Interviewer: The target is a restriction endonuclease from a bacterial type II restriction-modification system: MSSHTSSFGSFIAKNGFLNEKEVAQKFNNYLNDKDAQAWLIIMGYNLNKIEHVKASVLSGYKADINVIIQIKLKQALDSENLQVKLVSNQKGFNQIDKRKLKSYQEMWNIPPNIYQLLAYFIGELKPTRKDIKYPNKRMLINEFSHTEQQELLTWLNDNKMLIVSDILKGRGEFCAEWVLVIQKIDFNMKWALKNINEVMQHYFDDGSVEISKKGSLRIGKITIQRKGGDNGRESANMLQFKIDPTELLG

The starting nanobody is: EVQLVESGGGLVQPGGSLRLSCAASGFTFSYYRMYWVRQAPGKGLEWVATIKPDGTSTYYVDSVKGRFTISRDNAKKSLYLQMNSLRAEDTAVYYCAREPSSVVGPGDYFDALAYRGQGTLVTVSS

In silico complex, binder last:
Amino acid sequence: MSSHTSSFGSFIAKNGFLNEKEVAQKFNNYLNDKDAQAWLIIMGYNLNKIEHVKASVLSGYKADINVIIQIKLKQALDSENLQVKLVSNQKGFNQIDKRKLKSYQEMWNIPPNIYQLLAYFIGELKPTRKDIKYPNKRMLINEFSHTEQQELLTWLNDNKMLIVSDILKGRGEFCAEWVLVIQKIDFNMKWALKNINEVMQHYFDDGSVEISKKGSLRIGKITIQRKGGDNGRESANMLQFKIDPTELLG
Amino acid sequence: EVQLVESGGGLVQPGGSLRLSCAASGFTFSYYRMYWVRQAPGKGLEWVATIKPDGTSTYYVDSVKGRFTISRDNAKKSLYLQMNSLRAEDTAVYYCAREPSSVVGPGDYFDALAYRGQGTLVTVSS
């Protein structure tokens, strides 16, 4: 059975779970969808006052959300910004943000000394040392001097609130207001809908900033890694933030 | 524990004004969407107004739009409803409510108004 039949079909059928469009369709068909009805009620809407719901999938790197729900009421048009996280296993980390280091430098005004350390970490700058795990490619955080590690941890600790807010919520018109996690394993589906402030509090956790045993970084429950999977190509020289969305399911 | 305590209700003539207040405790007030809901005698609960956590967006049921104003003071952990041009049909018990905590589904019933106060009575009568 082919999972690719048309532009709409190929969008859905690739994994059965390119489900931002499925989530948007559930909102658009809310009168017949008990989950979407619950989501609208959680968001504060009286279903009987809704004239029309139009949910749209956002694609592209400029939005911190992937679904916008527009709710037409008799004399108002409301909008809700939703980040959907789809998971198909019991547990697992998902990327929540990934950019070139220069982009983060512009967002957070990263000082030059910290930028240089992060540049070695992601492989943007190539180390000349031979006594590291990936000579001529990149460094792990635990391979920096103790002083360099402390400078990085201090900077991260001083900026952790801004970083967490920017990577989970974002800024401006398309900042996230809700996170919807949908876990579908075999024939069982679970979901959790949480406001973005509860989500940020959850992943910020105790606010600890640490170097992981594998030589990466962590803020609370958020891991900070070099993007993998590109076999060391320059396109892999990005800083990547990940969370386990299944933690929101309870 | 979440506590919401309403005040400011009373008897007022048509065309008059009242300001309702709600004092919140037991949770981080600035994290949550807040609501005013009301229940007229013999009727079900009606959502009246919503305000987003940072105070920048508000929503009103059509029957009160232009007459009622929801506001919040996150520093004082307080929610307000300014009610102007009151009408007899505004007579109700008014409840301050908070959005539910995270909800897990599908299937089970949840009470979207589980976090509400005892209410304050507003009577609009000649």

Designer: Every structure and binding effect here is computed, with nothing measured in an assay.

Interviewer: Numbering sequentially along each chain, is binding gained or reduced with the binder's alanine 112 to proline?

Designer: Gained, the predictions say, so proline stays. Both residues only graze the target's Ile41, but elsewhere in CDR3, Ser102 gains a hydrogen bond to the backbone of target Leu193. Proline restricts backbone motion and may help settle the loop.

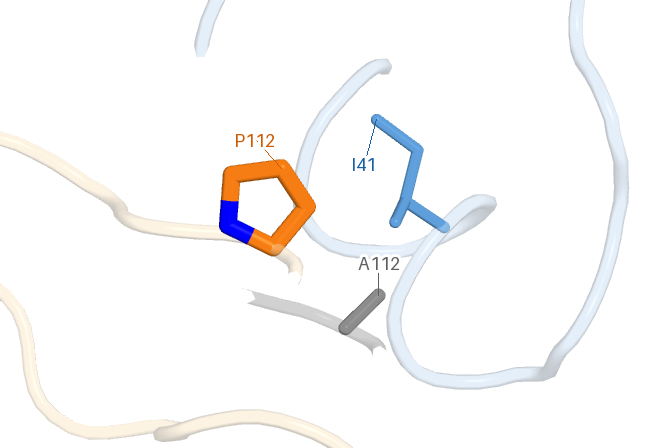
Alanine 112 to proline beside target Ile41, with the old side chain gray, the new one orange and the target blue. These views use one predicted model apiece and draw its polar contacts as dashes; the text counts only contacts that most of the models share.

Interviewer: Consider serine 101 to glycine with phenylalanine 110 to tyrosine. Does that raise, lower or preserve binding?

Designer: It raises predicted binding, and both substitutions carry forward. Ser101 only brushed target Ile42, whereas Gly101 forms a backbone-to-backbone hydrogen bond with target Asn195, perhaps through glycine's flexibility. The ring at 110 keeps target Ala38 and trades Ile41 and Ile42 for Trp191. Binder Tyr35, Glu99 and Pro100 lose their packing against target Gly44, Trp178 and Ile42, respectively. Neither substitution can be credited alone.

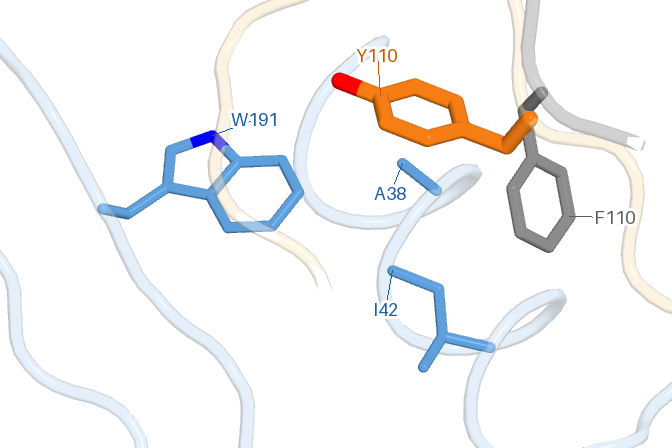
Phenylalanine 110 to tyrosine near target Ala38, Ile42 and Trp191, with the old binder laid onto the new pose.

Interviewer: How does the leucine 113 to phenylalanine variant bind compared with the best design so far?

Designer: It is predicted to bind more tightly, and it is kept. Neither side chain at this CDR3 position steadily touches the target, but binder Tyr110 now also rests against target Ile42. The larger ring may act indirectly by shaping the loop.

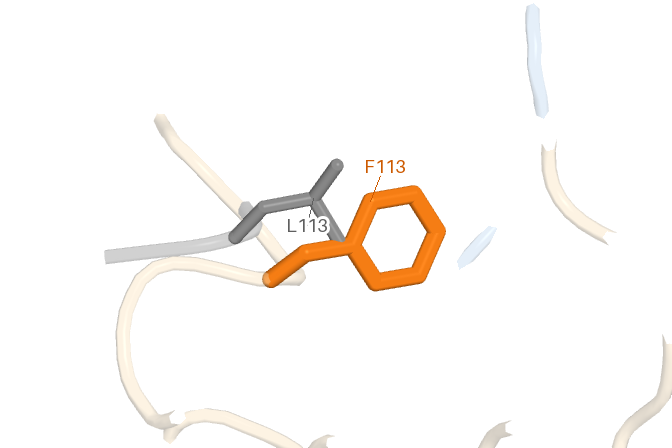
Leucine 113 to phenylalanine, with no target residue close enough to draw.

Interviewer: Tyrosine 31 to asparagine with serine 102 to arginine: good idea or bad idea for binding?

Designer: Bad idea; predicted binding drops sharply. In CDR1, Tyr31 hydrogen-bonds to target Gln201, lies against Asn197, and bonds through its backbone to Asn195 and Asn197. Binder Ser102 sits against target Lys194. The variant cannot be placed reliably, so I can only infer that losing the ring, or putting a bulky positive group beside lysine, is costly.

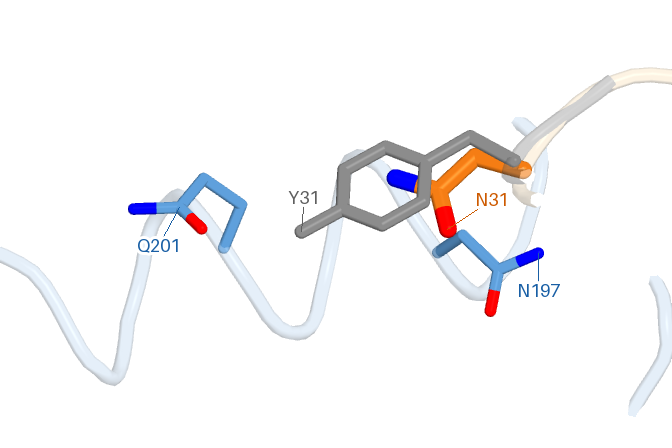
Tyrosine 31 to asparagine near target Asn197 and Gln201, with the variant laid onto the earlier design's pose.

Interviewer: Is the proline 106 to histidine variant expected to keep, gain or lose binding?

Designer: It is expected to lose a great deal. Pro106 in CDR3 only skims the target's Asp35, Met189, Lys190 and Trp191, and the variant has no dependable pose. Such light contacts don't explain the loss; proline may be holding a turn in shape.

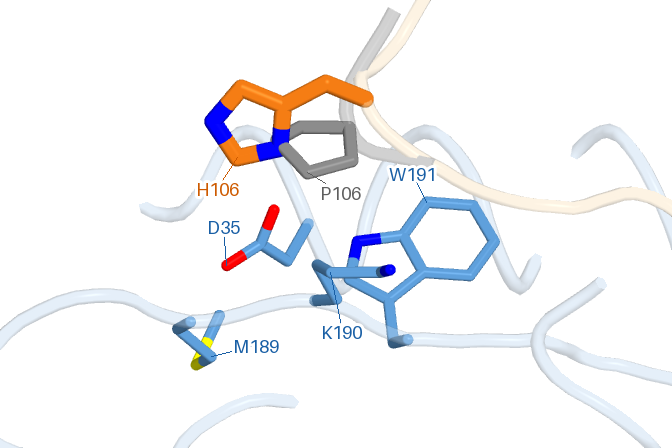
Proline 106 to histidine near target Asp35, Met189, Lys190 and Trp191.

Interviewer: If proline 106 to threonine went in instead, would the complex be more or less stable?

Designer: Much less stable, as modelled, and the binder's placement is again uncertain. Threonine is smaller than histidine, so bulk alone seems an unlikely cause. Both lack the ring that constrains proline's backbone.

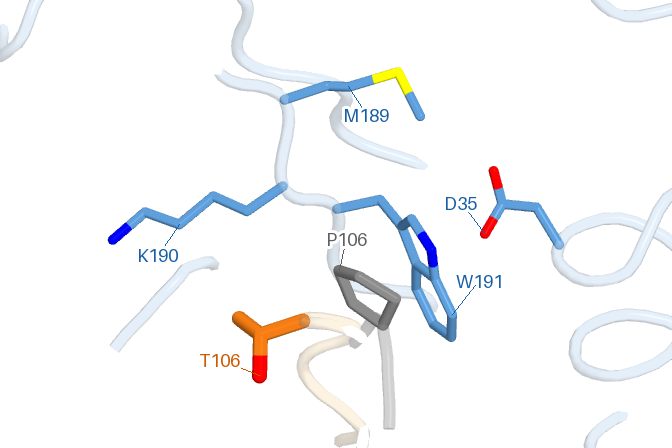
Proline 106 to threonine near target Asp35, Met189, Lys190 and Trp191.

Interviewer: Is binding gained or reduced with serine 102 to glutamate?

Designer: Greatly reduced, in the prediction. Glutamate keeps serine's packing against target Lys194 and adds a salt bridge to it, but also comes close to the target's negatively charged Glu198. This spot may suit only a small side chain, with repulsion adding to the cost. A new salt bridge has to be judged together with its neighbours.

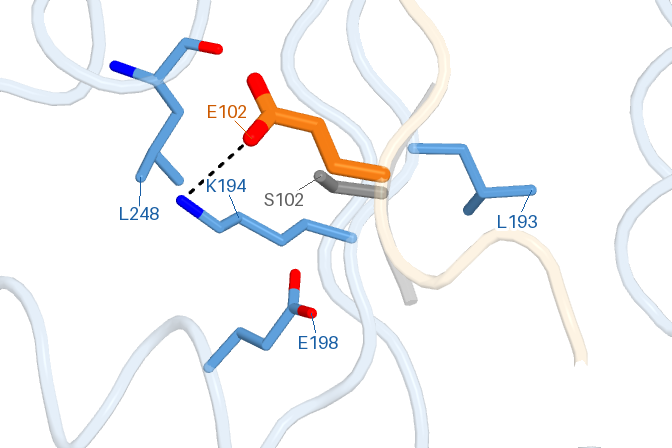
Serine 102 to glutamate among target Leu193, Lys194, Glu198 and Leu248.

Interviewer: Consider arginine 33 to tyrosine. Does it raise, lower or preserve binding?

Designer: It lowers predicted binding severely. Arg33 in CDR1 forms a salt bridge with target Glu80, hydrogen-bonds to the backbone of Met43 and leans on Trp178. No trustworthy pose emerges with tyrosine, which could offer packing but has no positive charge to pair with that glutamate.

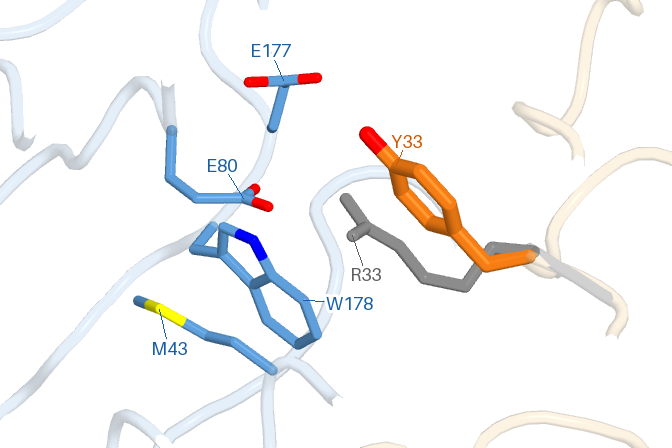
Arginine 33 to tyrosine near target Met43, Glu80, Glu177 and Trp178, with the variant laid onto the earlier design's pose.

Interviewer: Describe how the variant with tyrosine 59 to aspartate and glycine 101 to arginine compares with the best design so far.

Designer: It is predicted to bind far more weakly, with no clear placement. Tyr59 in CDR2 lies against target Asp78, where another aspartate could be repelled. Arginine might also disturb the backbone bond between Gly101 and target Asn195. Either or both could be responsible.

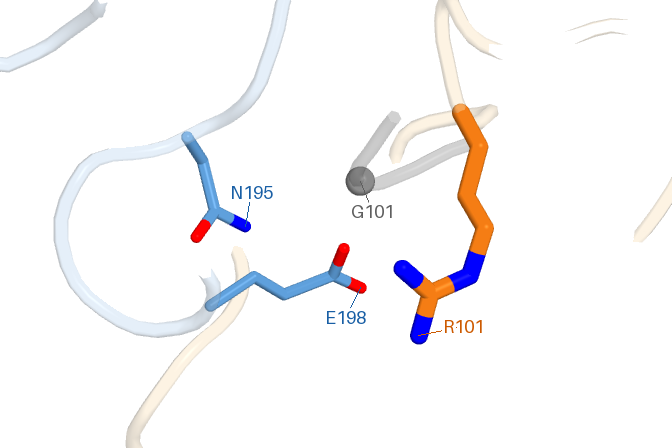
Glycine 101 to arginine near target Asn195 and Glu198, with the variant laid onto the earlier design's pose.

Interviewer: Tyrosine 32 to arginine with serine 102 to asparagine: good idea or bad?

Designer: Bad; computed binding falls steeply. Tyr32 in CDR1 both touches and hydrogen-bonds to target Glu198, while Ser102 meets target Lys194. Arginine's charge looks complementary, yet the variant finds no convincing pose. Losing the ring or enlarging residue 102 may be the trouble.

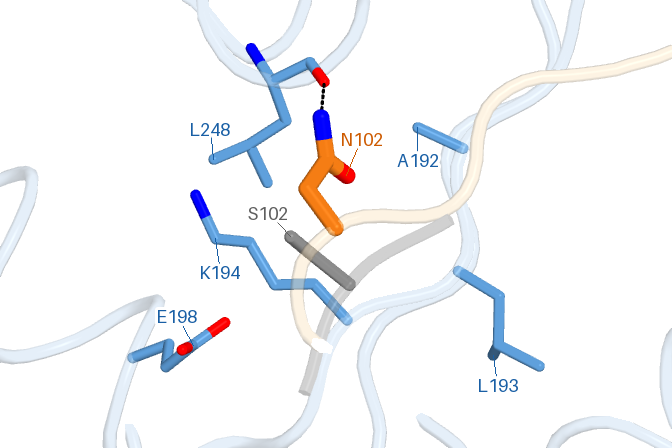
Serine 102 to asparagine among target Ala192, Leu193, Lys194, Glu198 and Leu248.

Interviewer: Would you expect proline 106 to methionine to keep, gain or lose binding?

Designer: I would expect a heavy loss. A hydrophobic chain might seem suited to target Met189 and Trp191, but the pose is unresolved. Three quite different replacements fare alike, which suggests that proline's backbone geometry is what matters.

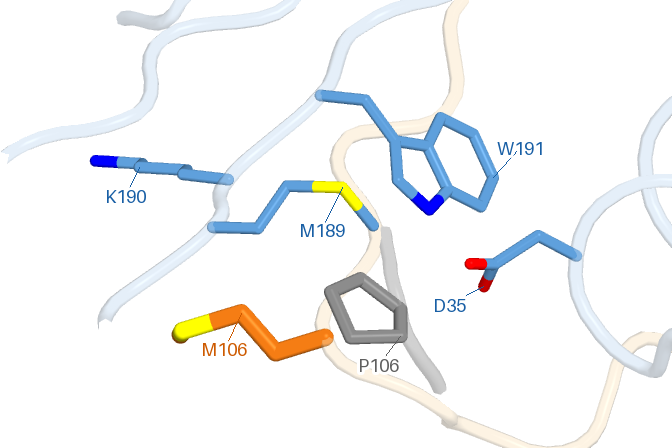
Proline 106 to methionine near target Asp35, Met189, Lys190 and Trp191.

Interviewer: If tyrosine 59 to leucine went into the binder, would the complex be more or less stable?

Designer: More stable, by prediction, and this becomes the best design so far. The side chain shifts its packing from target Asp78 to Leu73. Pairing two nonpolar leucines plausibly works better than holding a ring against a carboxylate that prefers water.

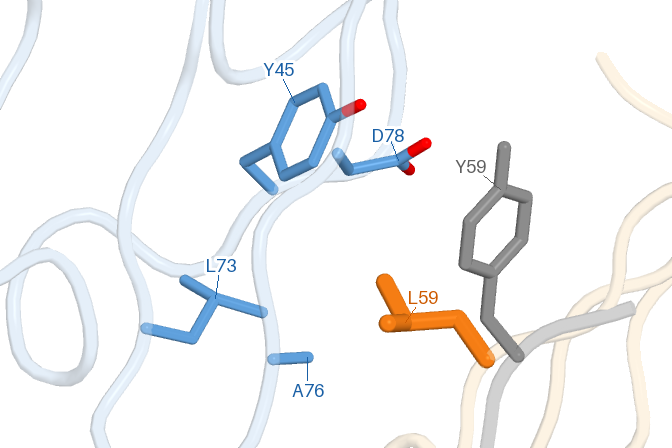
Tyrosine 59 to leucine near target Tyr45, Leu73, Ala76 and Asp78.

Interviewer: Is binding gained or reduced with tyrosine 32 to phenylalanine plus leucine 59 to valine?

Designer: Reduced, as computed. Phe32 still rests on target Glu198 but lacks the hydroxyl for the hydrogen bond. The shorter Val59 scarcely reaches target Leu73 and Asp78, and binder Tyr31 loses its backbone bond to target Asn195. The cost cannot be divided between the substitutions.

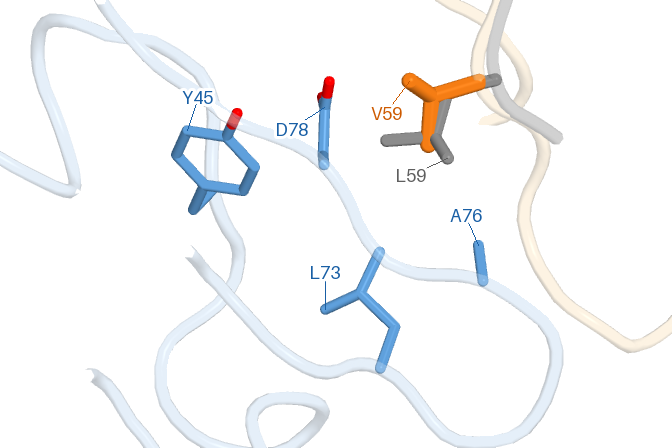
Leucine 59 to valine near target Tyr45, Leu73, Ala76 and Asp78.

Interviewer: Consider glutamate 99 to aspartate with glycine 105 to alanine. Is binding raised, lowered or preserved?

Designer: Predicted binding is much lower. Both CDR3 positions keep their hydrogen bonds, 99 to target Asn195 and 105 to the backbone of Trp191. Aspartate loses glutamate's packing on Asn195, while Ala105 gains contact with Trp191 and binder Val104 with target Leu249. These contacts don't explain so large a drop, though strain from replacing glycine is possible.

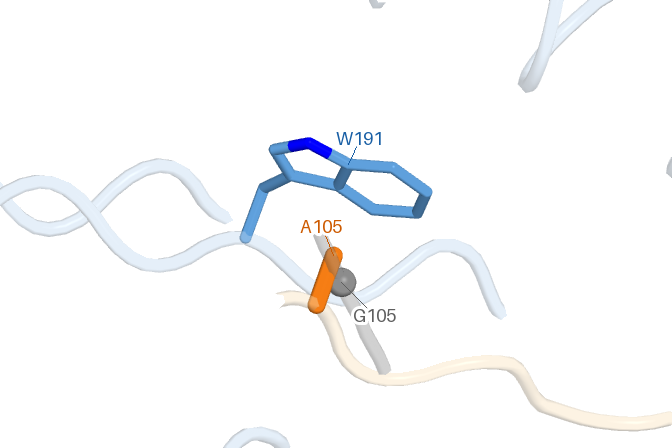
Glycine 105 to alanine beside target Trp191.

Interviewer: How does the tyrosine 110 to lysine variant bind compared with the best design so far?

Designer: More weakly, according to the prediction. Tyr110 covers the target's Ala38, Ile42 and Trp191, whereas lysine makes no lasting contact. Binder Tyr109 picks up target Ile41 and Ile42, apparently without making up the difference. This nonpolar patch seems to prefer a ring to a charge.

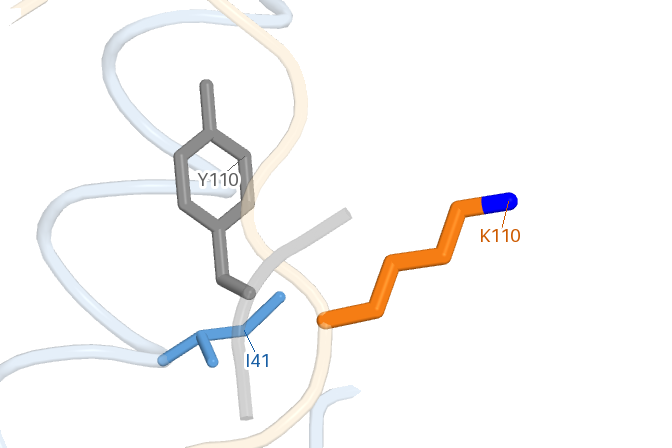
Tyrosine 110 to lysine near target Ile41, with the old binder laid onto the new pose.

Interviewer: Which design comes out best overall?

Designer: The one carrying Leu59, Gly101, Tyr110, Pro112 and Phe113. Its interface is confidently modelled, and it is predicted to bind far better than the starting nanobody. Its sequence is: EVQLVESGGGLVQPGGSLRLSCAASGFTFSYYRMYWVRQAPGKGLEWVATIKPDGTSTLYVDSVKGRFTISRDNAKKSLYLQMNSLRAEDTAVYYCAREPGSVVGPGDYYDPFAYRGQGTLVTVSS

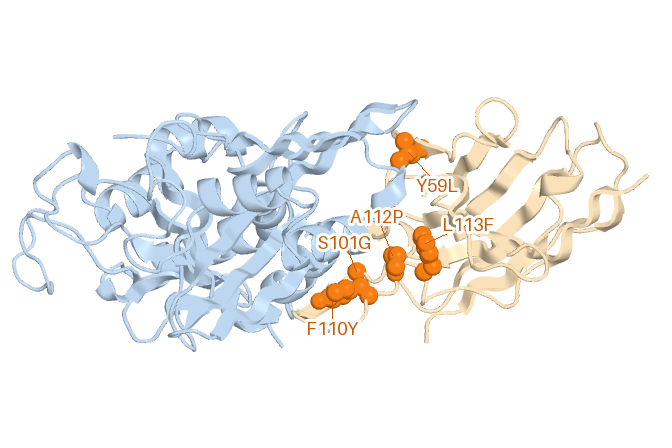
The final complex, with the target pale blue, the binder pale orange and the side chains that differ from the start as orange spheres.

Interviewer: What does this target want from a binder?

Designer: The predictions favor a CDR3 whose backbone pairs with a target strand: Gly101 with Asn195, Val103 with Leu193 and Gly105 with Trp191, supported by binder Glu99 against Asn195. They favor a small serine at 102 and an aromatic ring at 110 over target Ala38, Ile42 and Trp191. The binder's Pro106, Pro112 and Phe113 probably shape the loop, and in the final design Pro112 also rests on target Ile41.

In CDR1, they favor tyrosines at 31 and 32 against the target helix bearing Asn197, Glu198 and Gln201, and arginine at 33 for target Glu80. In CDR2, leucine at 59 reaches target Leu73, while Lys52, never varied, pairs with target Glu177.

They argue against replacing the binder's Pro106 or Arg33, or putting an acid at 102 or lysine at 110. Enlarging its glycines at 101 and 105 also looks risky, though that evidence comes only from paired substitutions.